Editing a nanobody against PTS glucose transporter subunit IIA

The starting design is a 126-residue nanobody that rests all three of its binding loops on PTS glucose transporter subunit IIA from Citroniella saccharovorans. All structures and outcomes here are computed, not measured, and real binding may differ.

Target sequence: MFSPAEGEIIALDQVEDELFSKKMLGDGFAVIPSDGNFYAPCSGTITLFHKANHAFGITTEDGLEVLVHVGLDTVELGGEGFTPILSEGQKVQAGDLILKTNLKLLEDRGLKTVTPVTIVNFQDYSISDINYKADFKTPVLQYEKIG

Starting nanobody: QVQLVESGGGPVEAGGSLRLSCAASGRNLRALNVAWFRQAPGKEREFLSVLRLAIGSESIADSVKGRFTMSRDPAKITVYLQMNGLKPEDTAVYYCAAGLPKSIFRIRPESQYDDWGQGTQVTVSS

Here is the predicted structure of the unmutated complex.
Amino acid sequence: MFSPAEGEIIALDQVEDELFSKKMLGDGFAVIPSDGNFYAPCSGTITLFHKANHAFGITTEDGLEVLVHVGLDTVELGGEGFTPILSEGQKVQAGDLILKTNLKLLEDRGLKTVTPVTIVNFQDYSISDINYKADFKTPVLQYEKIG
Amino acid sequence: QVQLVESGGGPVEAGGSLRLSCAASGRNLRALNVAWFRQAPGKEREFLSVLRLAIGSESIADSVKGRFTMSRDPAKITVYLQMNGLKPEDTAVYYCAAGLPKSIFRIRPESQYDDWGQGTQVTVSS
């Protein structure tokens, strides 16, 4: 599983929102994006695309469910600053462009851009340690289905 | 866990409207998926809708789409089911259910919800 954006990989428990830091929406990592392009972190189907365009979910062929939530409290923008490139129901490969985000708009509105990337059904998988030194083209984590 | 109390049921004439309320109390309320189910006499319990509180996302069953909508009180963890254009076949006990997310898209099975309310009766007369 790759980072959905160029930027700094940080631990999920460092995210300043308990929804993510306490794994209420799954286990994984976060990225502090350096630009506004957001890509598929894995191959699968876009099974969720929020109406406000700030969050999307991908389900892999083997059933892994990945949520990408761009920024914190960004539902408040009501879609402003988010340009979807793909749609719910579309098949994707890792690295496909899904969403463009105006990071400056988020920052000007006082919103954090840190982007949690979580496996919602993480209890069904063995998840590797996070590679905090991963570049955009290096896997951040690996997983294996339990049982 | 989470305690759920439904209210707002009762008798209503066909074509009428009701608003059901589900008041949630307990822990981790911001993260909950909150769903409505119903059970008509002699039938299996049926999924109607879910609101994913953490991300503000709603899904509604096709059978009631266009007539039923969900909303929430921004000040409290209270979730509403607005029911319009009611028909005699909508007569059922309506249940509120909640759980922490276990899946992004598999939200219809009852096993996705750990805590259930006692139910509220809706009776639609012709």
């Amino acid at each position: 599983m790759f980072s959905p954006a160029e930027g700094e990989i940080i631990a999920l428990d460092q995210v300043e929102d308990e929804l993510f830091s306490k794994k209420m929406l799954g286990d994984g990592f976060a990225v502090i994006p350096s630009d506004g392009n957001f890509y598929a972190p894995c191959s699968g189907t876009i099974t969720l695309f929020h109406k406000a365009n700030h969050a999307f979910g991908i389900t892999t062929e083997d059933g892994l469910e990945v949520l990408v939530h761009v920024g914190l409290d960004t539902v408040e923008l009501g879609g402003e600053g988010f340009t979807p490139i793909l749609s719910e129901g579309q098949k994707v490969q890792a690295g496909d462009l899904i969403l463009k985000t105006n990071l400056k708009l988020l920052e000007d509105r006082g919103l954090k851009t840190v982007t949690p990337v979580t496996i919602v059904n993480f209890q069904d998988y063995s998840i590797s340690d996070i590679n905090y030194k991963a570049d955009f083209k290096t896997p951040v984590l690996q997983y294996e289905k339990i049982g | 866990q989470v305690q759920l109390v439904e209210s707002g049921g009762g008798p209503v004439e066909a074509g009428g409207s009701l608003r059901l309320s589900c008041a949630a109390s307990g822990r981790n309320l911001r993260a909950l998926n909150v769903a409505w189910f119903r059970q008509a006499p002699g039938k299996e319990r049926e999924f109607l809708s879910v609101l994913r509180l953490a991300i503000g996302s709603e899904s509604i069953a096709d059978s009631v789409k266009g007539r039923f909508t969900m909303s929430r009180d921004p000040a409290k963890i209270t979730v509403y089911l607005q029911m319009n254009g009611l028909k005699p076949e909508d007569t059922a006990v309506y249940y509120c259910a909640a759980g922490l997310p276990k899946s992004i898209f598999r939200i219809r099975p009852e096993s996705q919800y750990d805590d259930w309310g006692q139910g509220t009766q809706v009776t639609v007369s012709s």

Numbering runs sequentially along each chain, without an antibody scheme. The binder's CDR1 loop lies against target Asp17, Leu19 and Met24, while CDR2 meets target Leu19, Leu25 and His50. CDR3 covers a set of strands, where target Leu48 and Leu67 join nearby Val120 in a nonpolar patch beside Thr47, Thr59 and Glu65. Each mutant is made from the working design, the best so far, and compared with it. All edits are in the binder.

1. What do P101I and I104Y do in CDR3? Pro101 grazes target Met24, Leu25 and Val120, while Ile104 sits on the nonpolar patch, its backbone hydrogen-bonded to target Glu65. Predicted binding is far weaker. Ile101 rests on target Leu25, and Tyr104 hydrogen-bonds to target Thr47 and the backbone of Ile58 and Val66 but leaves Leu67. The patch may suit an aliphatic side chain better than a large ring, though losing the rigid proline could also matter.

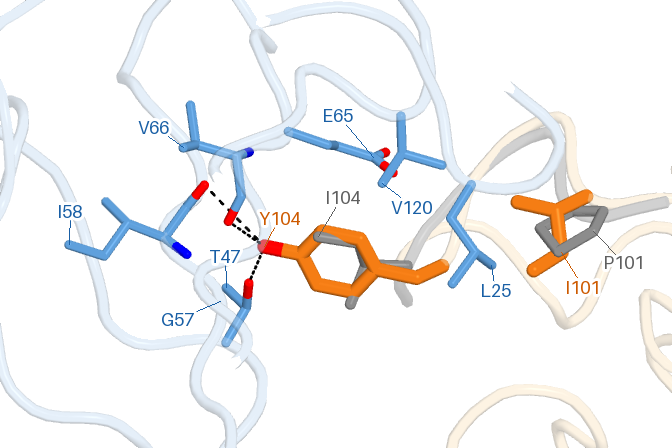
I104Y and P101I, with old side chains gray and new ones orange, near target Leu25, Thr47, Glu65 and Val120 in blue. Each close-up shows one of several predicted models, with close polar atoms joined by dashes; the description keeps to bonds found in a majority of the models.

2. How does CDR2 respond to I55S and G56I? Both original residues hydrogen-bond to target His50 through their backbones, and Ile55 also leans against it. Computed binding goes down sharply. Ser55 keeps its backbone bond, but Ile56 makes no lasting contact. Glycine may permit a backbone shape here that a branched residue cannot easily adopt.

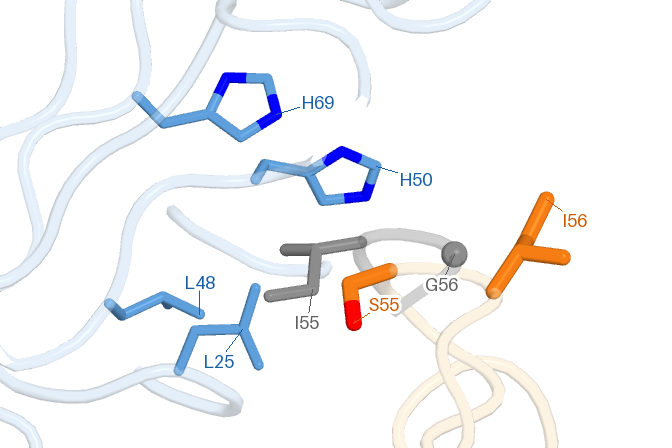
I55S and G56I beside target Leu25, Leu48, His50 and His69.

3. What follows from A54G and I104L? Ala54 in CDR2 lies against target Leu19 and Leu25, and Ile104 against target Leu48, Glu65, Leu67 and Val120. Predicted binding is improved, and this mutant becomes the working design. Gly54 only brushes its two leucines. Leu104 keeps the nonpolar patch and the backbone bond to target Glu65, though it no longer presses against that residue. Leucine may fit more comfortably, or glycine may relax CDR2, but neither edit can be credited alone.

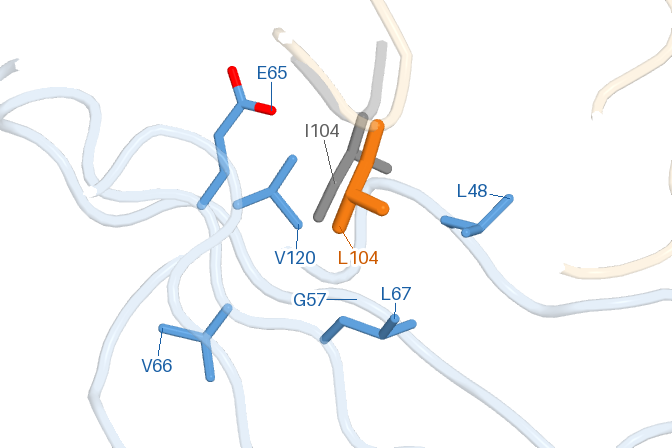
I104L among target Leu48, Glu65, Leu67 and Val120.

4. What happens when CDR1 takes N28L and R30M? Asn28 touches target Met24, while Arg30 forms a salt bridge with target Asp17 and lies along Leu19. The mutant underperforms badly in silico. It has no reliable modelled placement, so its contacts cannot be read. Replacing two polar residues with greasy ones may unsettle this loop.

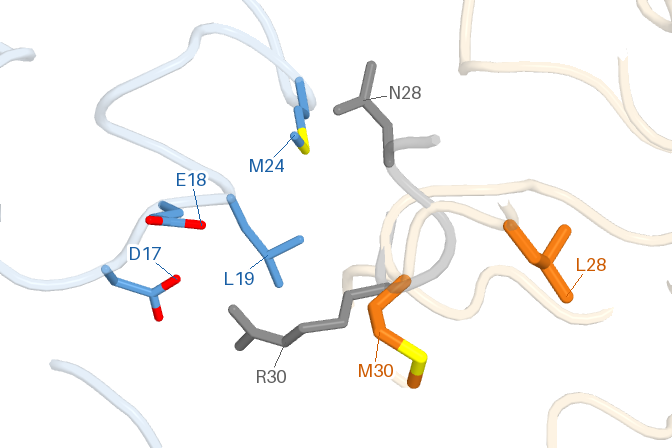
N28L and R30M with target Asp17, Glu18, Leu19 and Met24.

5. What is the effect of R30H with F105T? Arg30 pairs with target Asp17, and Phe105 in CDR3 covers target Thr47, Thr59 and Glu65. Predicted binding is essentially unchanged, so the edits are not kept. His30 loses the salt bridge and only skims target Leu19. Thr105 stays on target Thr47 and hydrogen-bonds to Glu65 through both backbone and side chain. The new bonds may offset the losses, or neither original side chain may be essential.

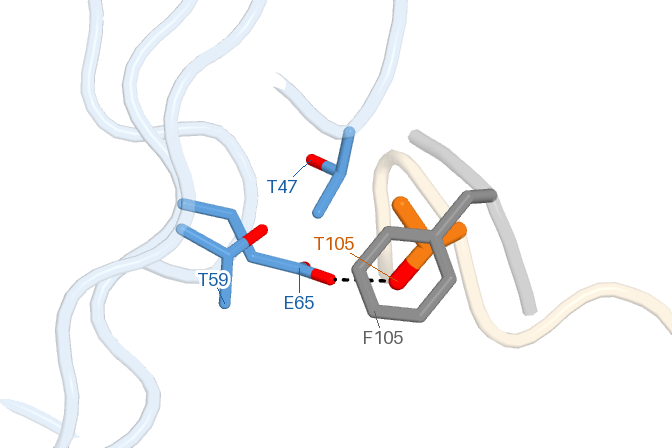
F105T beside target Thr47, Thr59 and Glu65.

6. How do I55N and P101W fare? Ile55 contacts target His50, and Pro101 now rests on target Leu25. Computed binding drops steeply, and the nanobody cannot be placed with confidence. Tryptophan may be too bulky for the proline's place, although the CDR2 edit could share the blame.

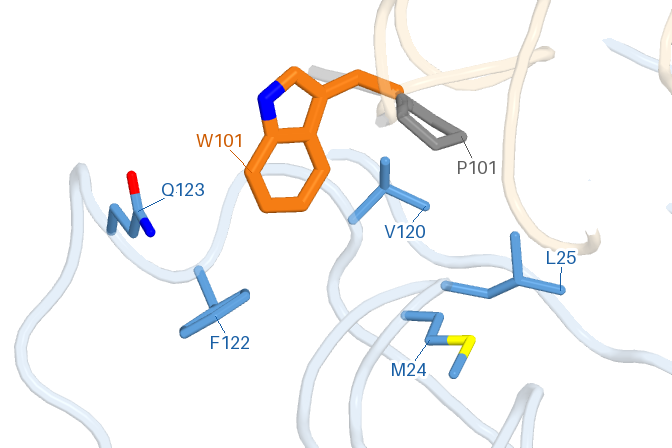
P101W, laid onto the earlier design's pose, near target Met24, Leu25, Val120 and Phe122.

7. What does F105L do alone? The Phe105 ring spans target Thr47, Thr59 and Glu65. Predicted binding stays about level, and the working design keeps phenylalanine. Leu105 holds only target Thr47, while binder Leu104 settles against target Glu65 and binder Ile55 eases off target His50. An aromatic ring appears dispensable at this position.

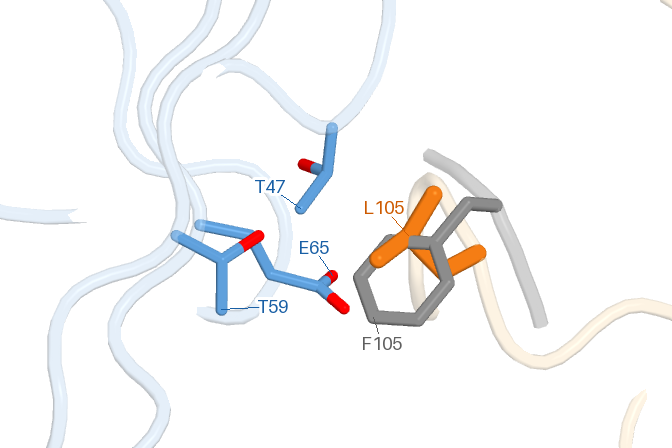
F105L with target Thr47, Thr59 and Glu65.

8. What comes of S103P and L104H in CDR3? Ser103 hydrogen-bonds to target Glu65, and Leu104 occupies the nonpolar patch. Predicted binding is greatly reduced, with no trustworthy pose. Proline removes the hydroxyl and constrains the backbone, while histidine brings a polar ring to a greasy surface. Either could plausibly dislodge the loop.

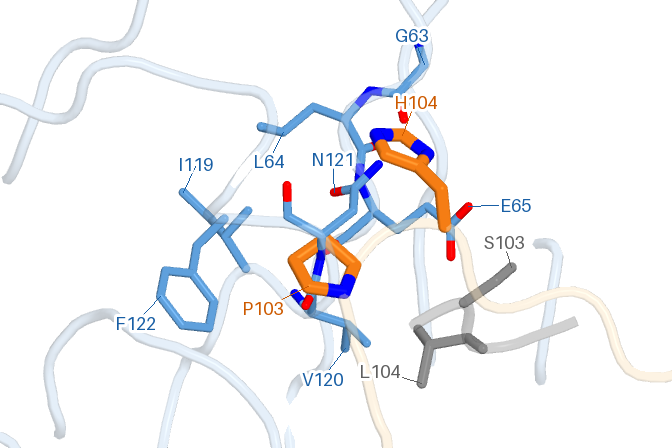
S103P and L104H, laid onto the earlier design's pose, near target Glu65, Val120 and Asn121.

9. Where do R30L and G54S lead? Arg30 meets target Asp17 and Leu19, and Gly54 lies just within reach of target Leu19 and Leu25. In silico, this mutant underperforms by a wide margin. Leu30 finds no stable partner, while Ser54 presses on target Leu25. Losing the salt bridge may contribute, but mutant 5 tolerates that loss, so a nonpolar residue at 30 or crowding at 54 may matter too.

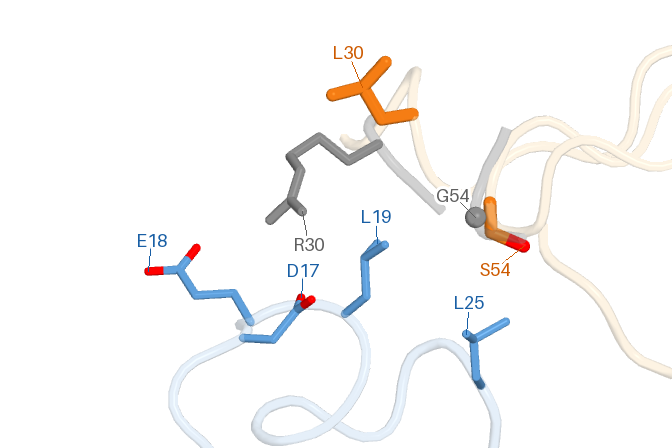
R30L and G54S beside target Asp17, Glu18, Leu19 and Leu25.

10. What do S57D and G99A change? Binder Ser57 in CDR2 grazes target His50, and Gly99 in CDR3 has no regular contact with the target. Computed binding goes up, and both edits enter the working design. Asp57 now lies against target His50 in place of the Ile55 side chain, while Ala99 still has no steady partner. A carboxylate may suit the histidine, and alanine may stiffen CDR3, but their effects are not separated.

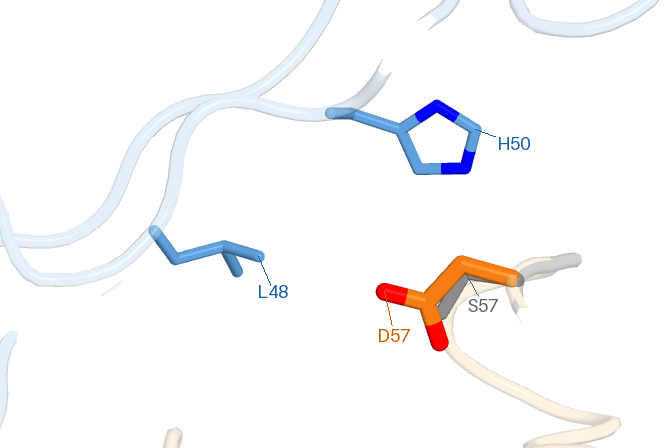
S57D next to target Leu48 and His50.

11. How does P101K play out? Pro101 sits on target Leu25. Predicted binding is much weaker. Lys101 contacts target Met24 instead, binder Asn28 loses that methionine, and binder Leu104 loses its backbone bond to target Glu65. Binder Phe105 also shifts from target Thr47 to Leu48 and Gly57. Such scattered changes from one edit suggest that proline holds CDR3 in shape, which also fits the isoleucine and tryptophan mutants.

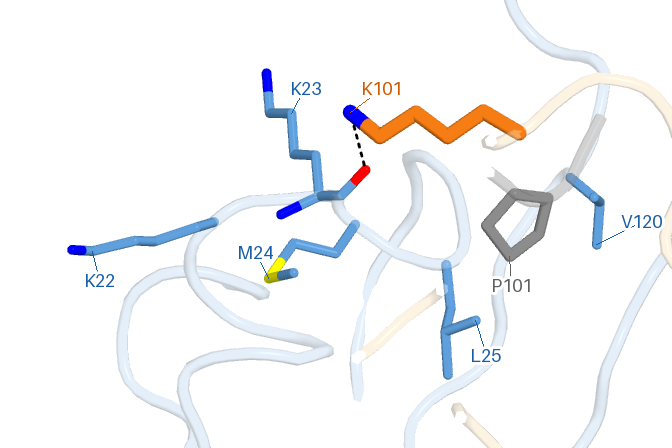
P101K near target Lys22, Met24, Leu25 and Val120.

12. What results from K102M with L104H? Lys102 in CDR3 brushes target Val120 and Asn121, and Leu104 now nestles among target Gly57, Glu65, Leu67 and Val120. Computed binding falls a long way. Met102 reaches target Met24, Leu25 and Phe122, but His104 keeps only a faint touch on target Glu65, and binder Ser103 loses its hydrogen bond there. The new nonpolar contacts apparently cannot make up for leaving the patch.

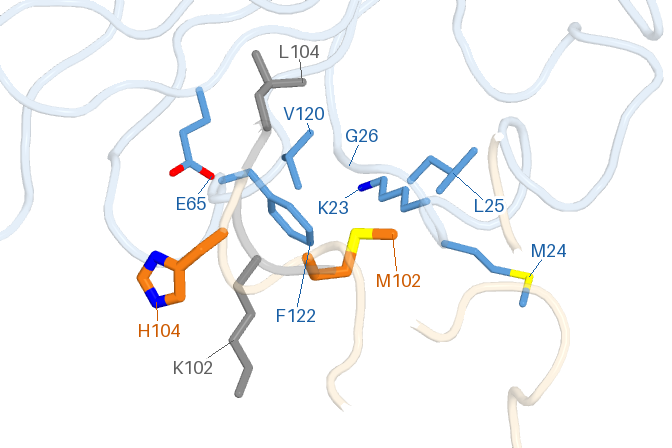
K102M and L104H, with the old binder laid onto the new pose, near target Met24, Leu25, Glu65, Val120 and Phe122.

13. What does A31I do in CDR1? Ala31 rests against target Met24. Predicted binding is sharply reduced. Ile31 touches both target Leu19 and Met24, but the binder loses the Arg30 salt bridge, the Asn28 contact with target Met24 and the Pro101 contact with target Leu25. The larger side chain probably props its neighbours away from the surface.

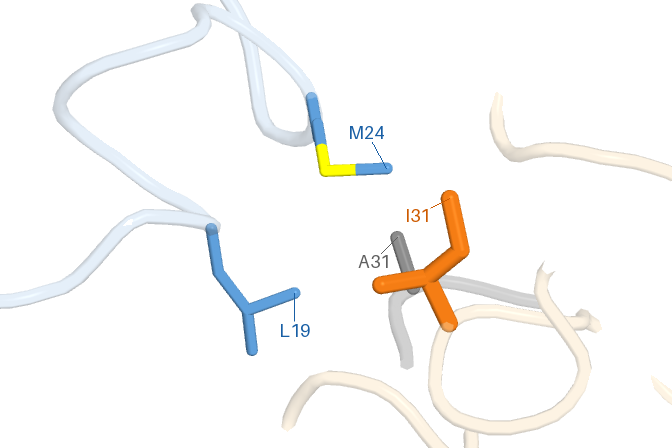
A31I beside target Leu19 and Met24.

14. What does A31G do at the same spot? It removes the alanine methyl group beside target Met24. Predicted binding is stronger, and the edit joins the working design. Gly31 only skims target Leu19, Met24 and Leu25, while Leu100 in the binder's CDR3 gains a contact with Met24. Taken with A31I, this suggests that less bulk here lets the surrounding residues seat better.

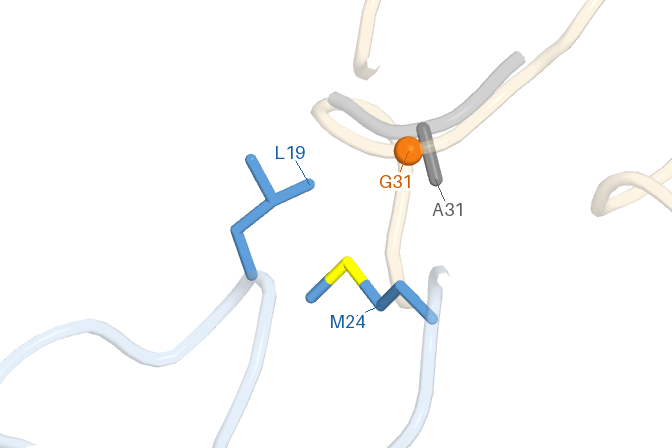
A31G beside target Leu19 and Met24.

15. How does the design take G54N and L104G? Gly54 lightly touches target Leu19 and Leu25, and Leu104 lies on the patch at target Leu67 and Val120. The mutant heavily underperforms in silico and has no dependable pose. Removing the leucine side chain probably leaves the patch bare, and asparagine may also crowd position 54.

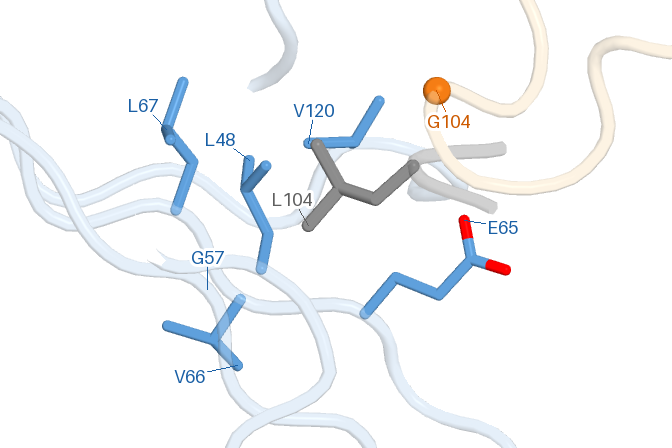
L104G among target Leu48, Glu65, Leu67 and Val120.

16. What happens with R30Y and L100V? Arg30 engages target Asp17 and Leu19, and Leu100 leans on target Met24. Predicted binding is far weaker, and the placement is too uncertain to show contacts. Tyrosine lacks arginine's charge and valine has less reach than leucine, so either edit could be responsible.

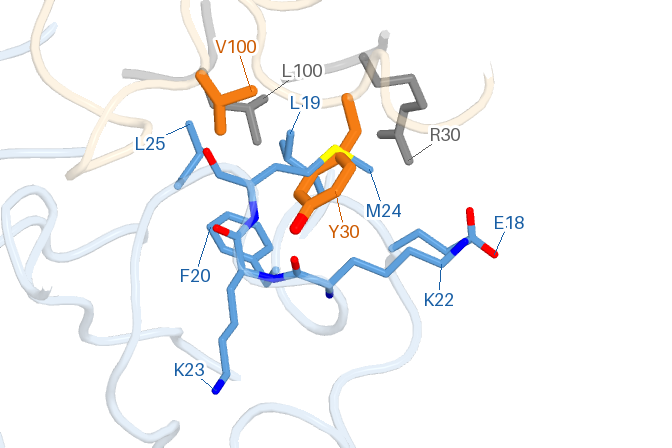
R30Y and L100V, laid onto the earlier design's pose, near target Glu18, Leu19, Met24 and Leu25.

The best design overall is mutant 14, which carries A31G, A54G, S57D, G99A and I104L. Its predicted binding is far stronger than that of the starting design, and its interface is modelled with confidence.

Final nanobody: QVQLVESGGGPVEAGGSLRLSCAASGRNLRGLNVAWFRQAPGKEREFLSVLRLGIGDESIADSVKGRFTMSRDPAKITVYLQMNGLKPEDTAVYYCAAALPKSLFRIRPESQYDDWGQGTQVTVSS

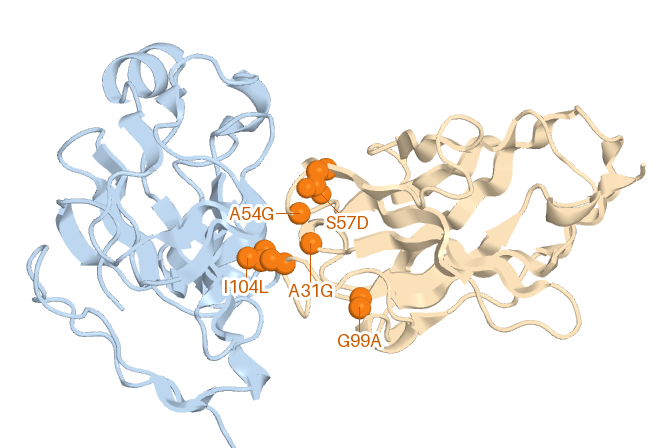
The whole final complex, with the target pale blue, the binder pale orange and the side chains that differ from the start as orange spheres.

Against this target, the predictions favor a CDR3 that places an aliphatic side chain at 104, leucine in the best design, on target Leu67 and Val120. Binder Ser103 and the backbone of 104 hydrogen-bond to target Glu65, while binder Leu100 and Pro101 cover target Met24 and Leu25. Position 105 is more forgiving, accepting leucine, or threonine alongside R30H.

In the other loops, the predictions favor glycine at 31 and backbone hydrogen bonds from Ile55 and Gly56 to target His50. Binder Asn28 on target Met24 and binder Arg30 on target Asp17 are worth keeping, although the salt bridge is not always required. Gly54, Asp57, Ala99 and Leu104 each arrive as half of a pair, so their separate benefits are uncertain, and the first three are not among the final design's main contacts.

The predictions argue against bulk at 31 and against replacing Pro101. With less certainty, because the edits come in pairs, they also disfavor tyrosine, histidine or glycine at 104, proline at 103, isoleucine at 56, serine or asparagine at 54, and hydrophobic residues at 30. A larger side chain that gains contacts of its own is best avoided when it displaces those of its neighbours.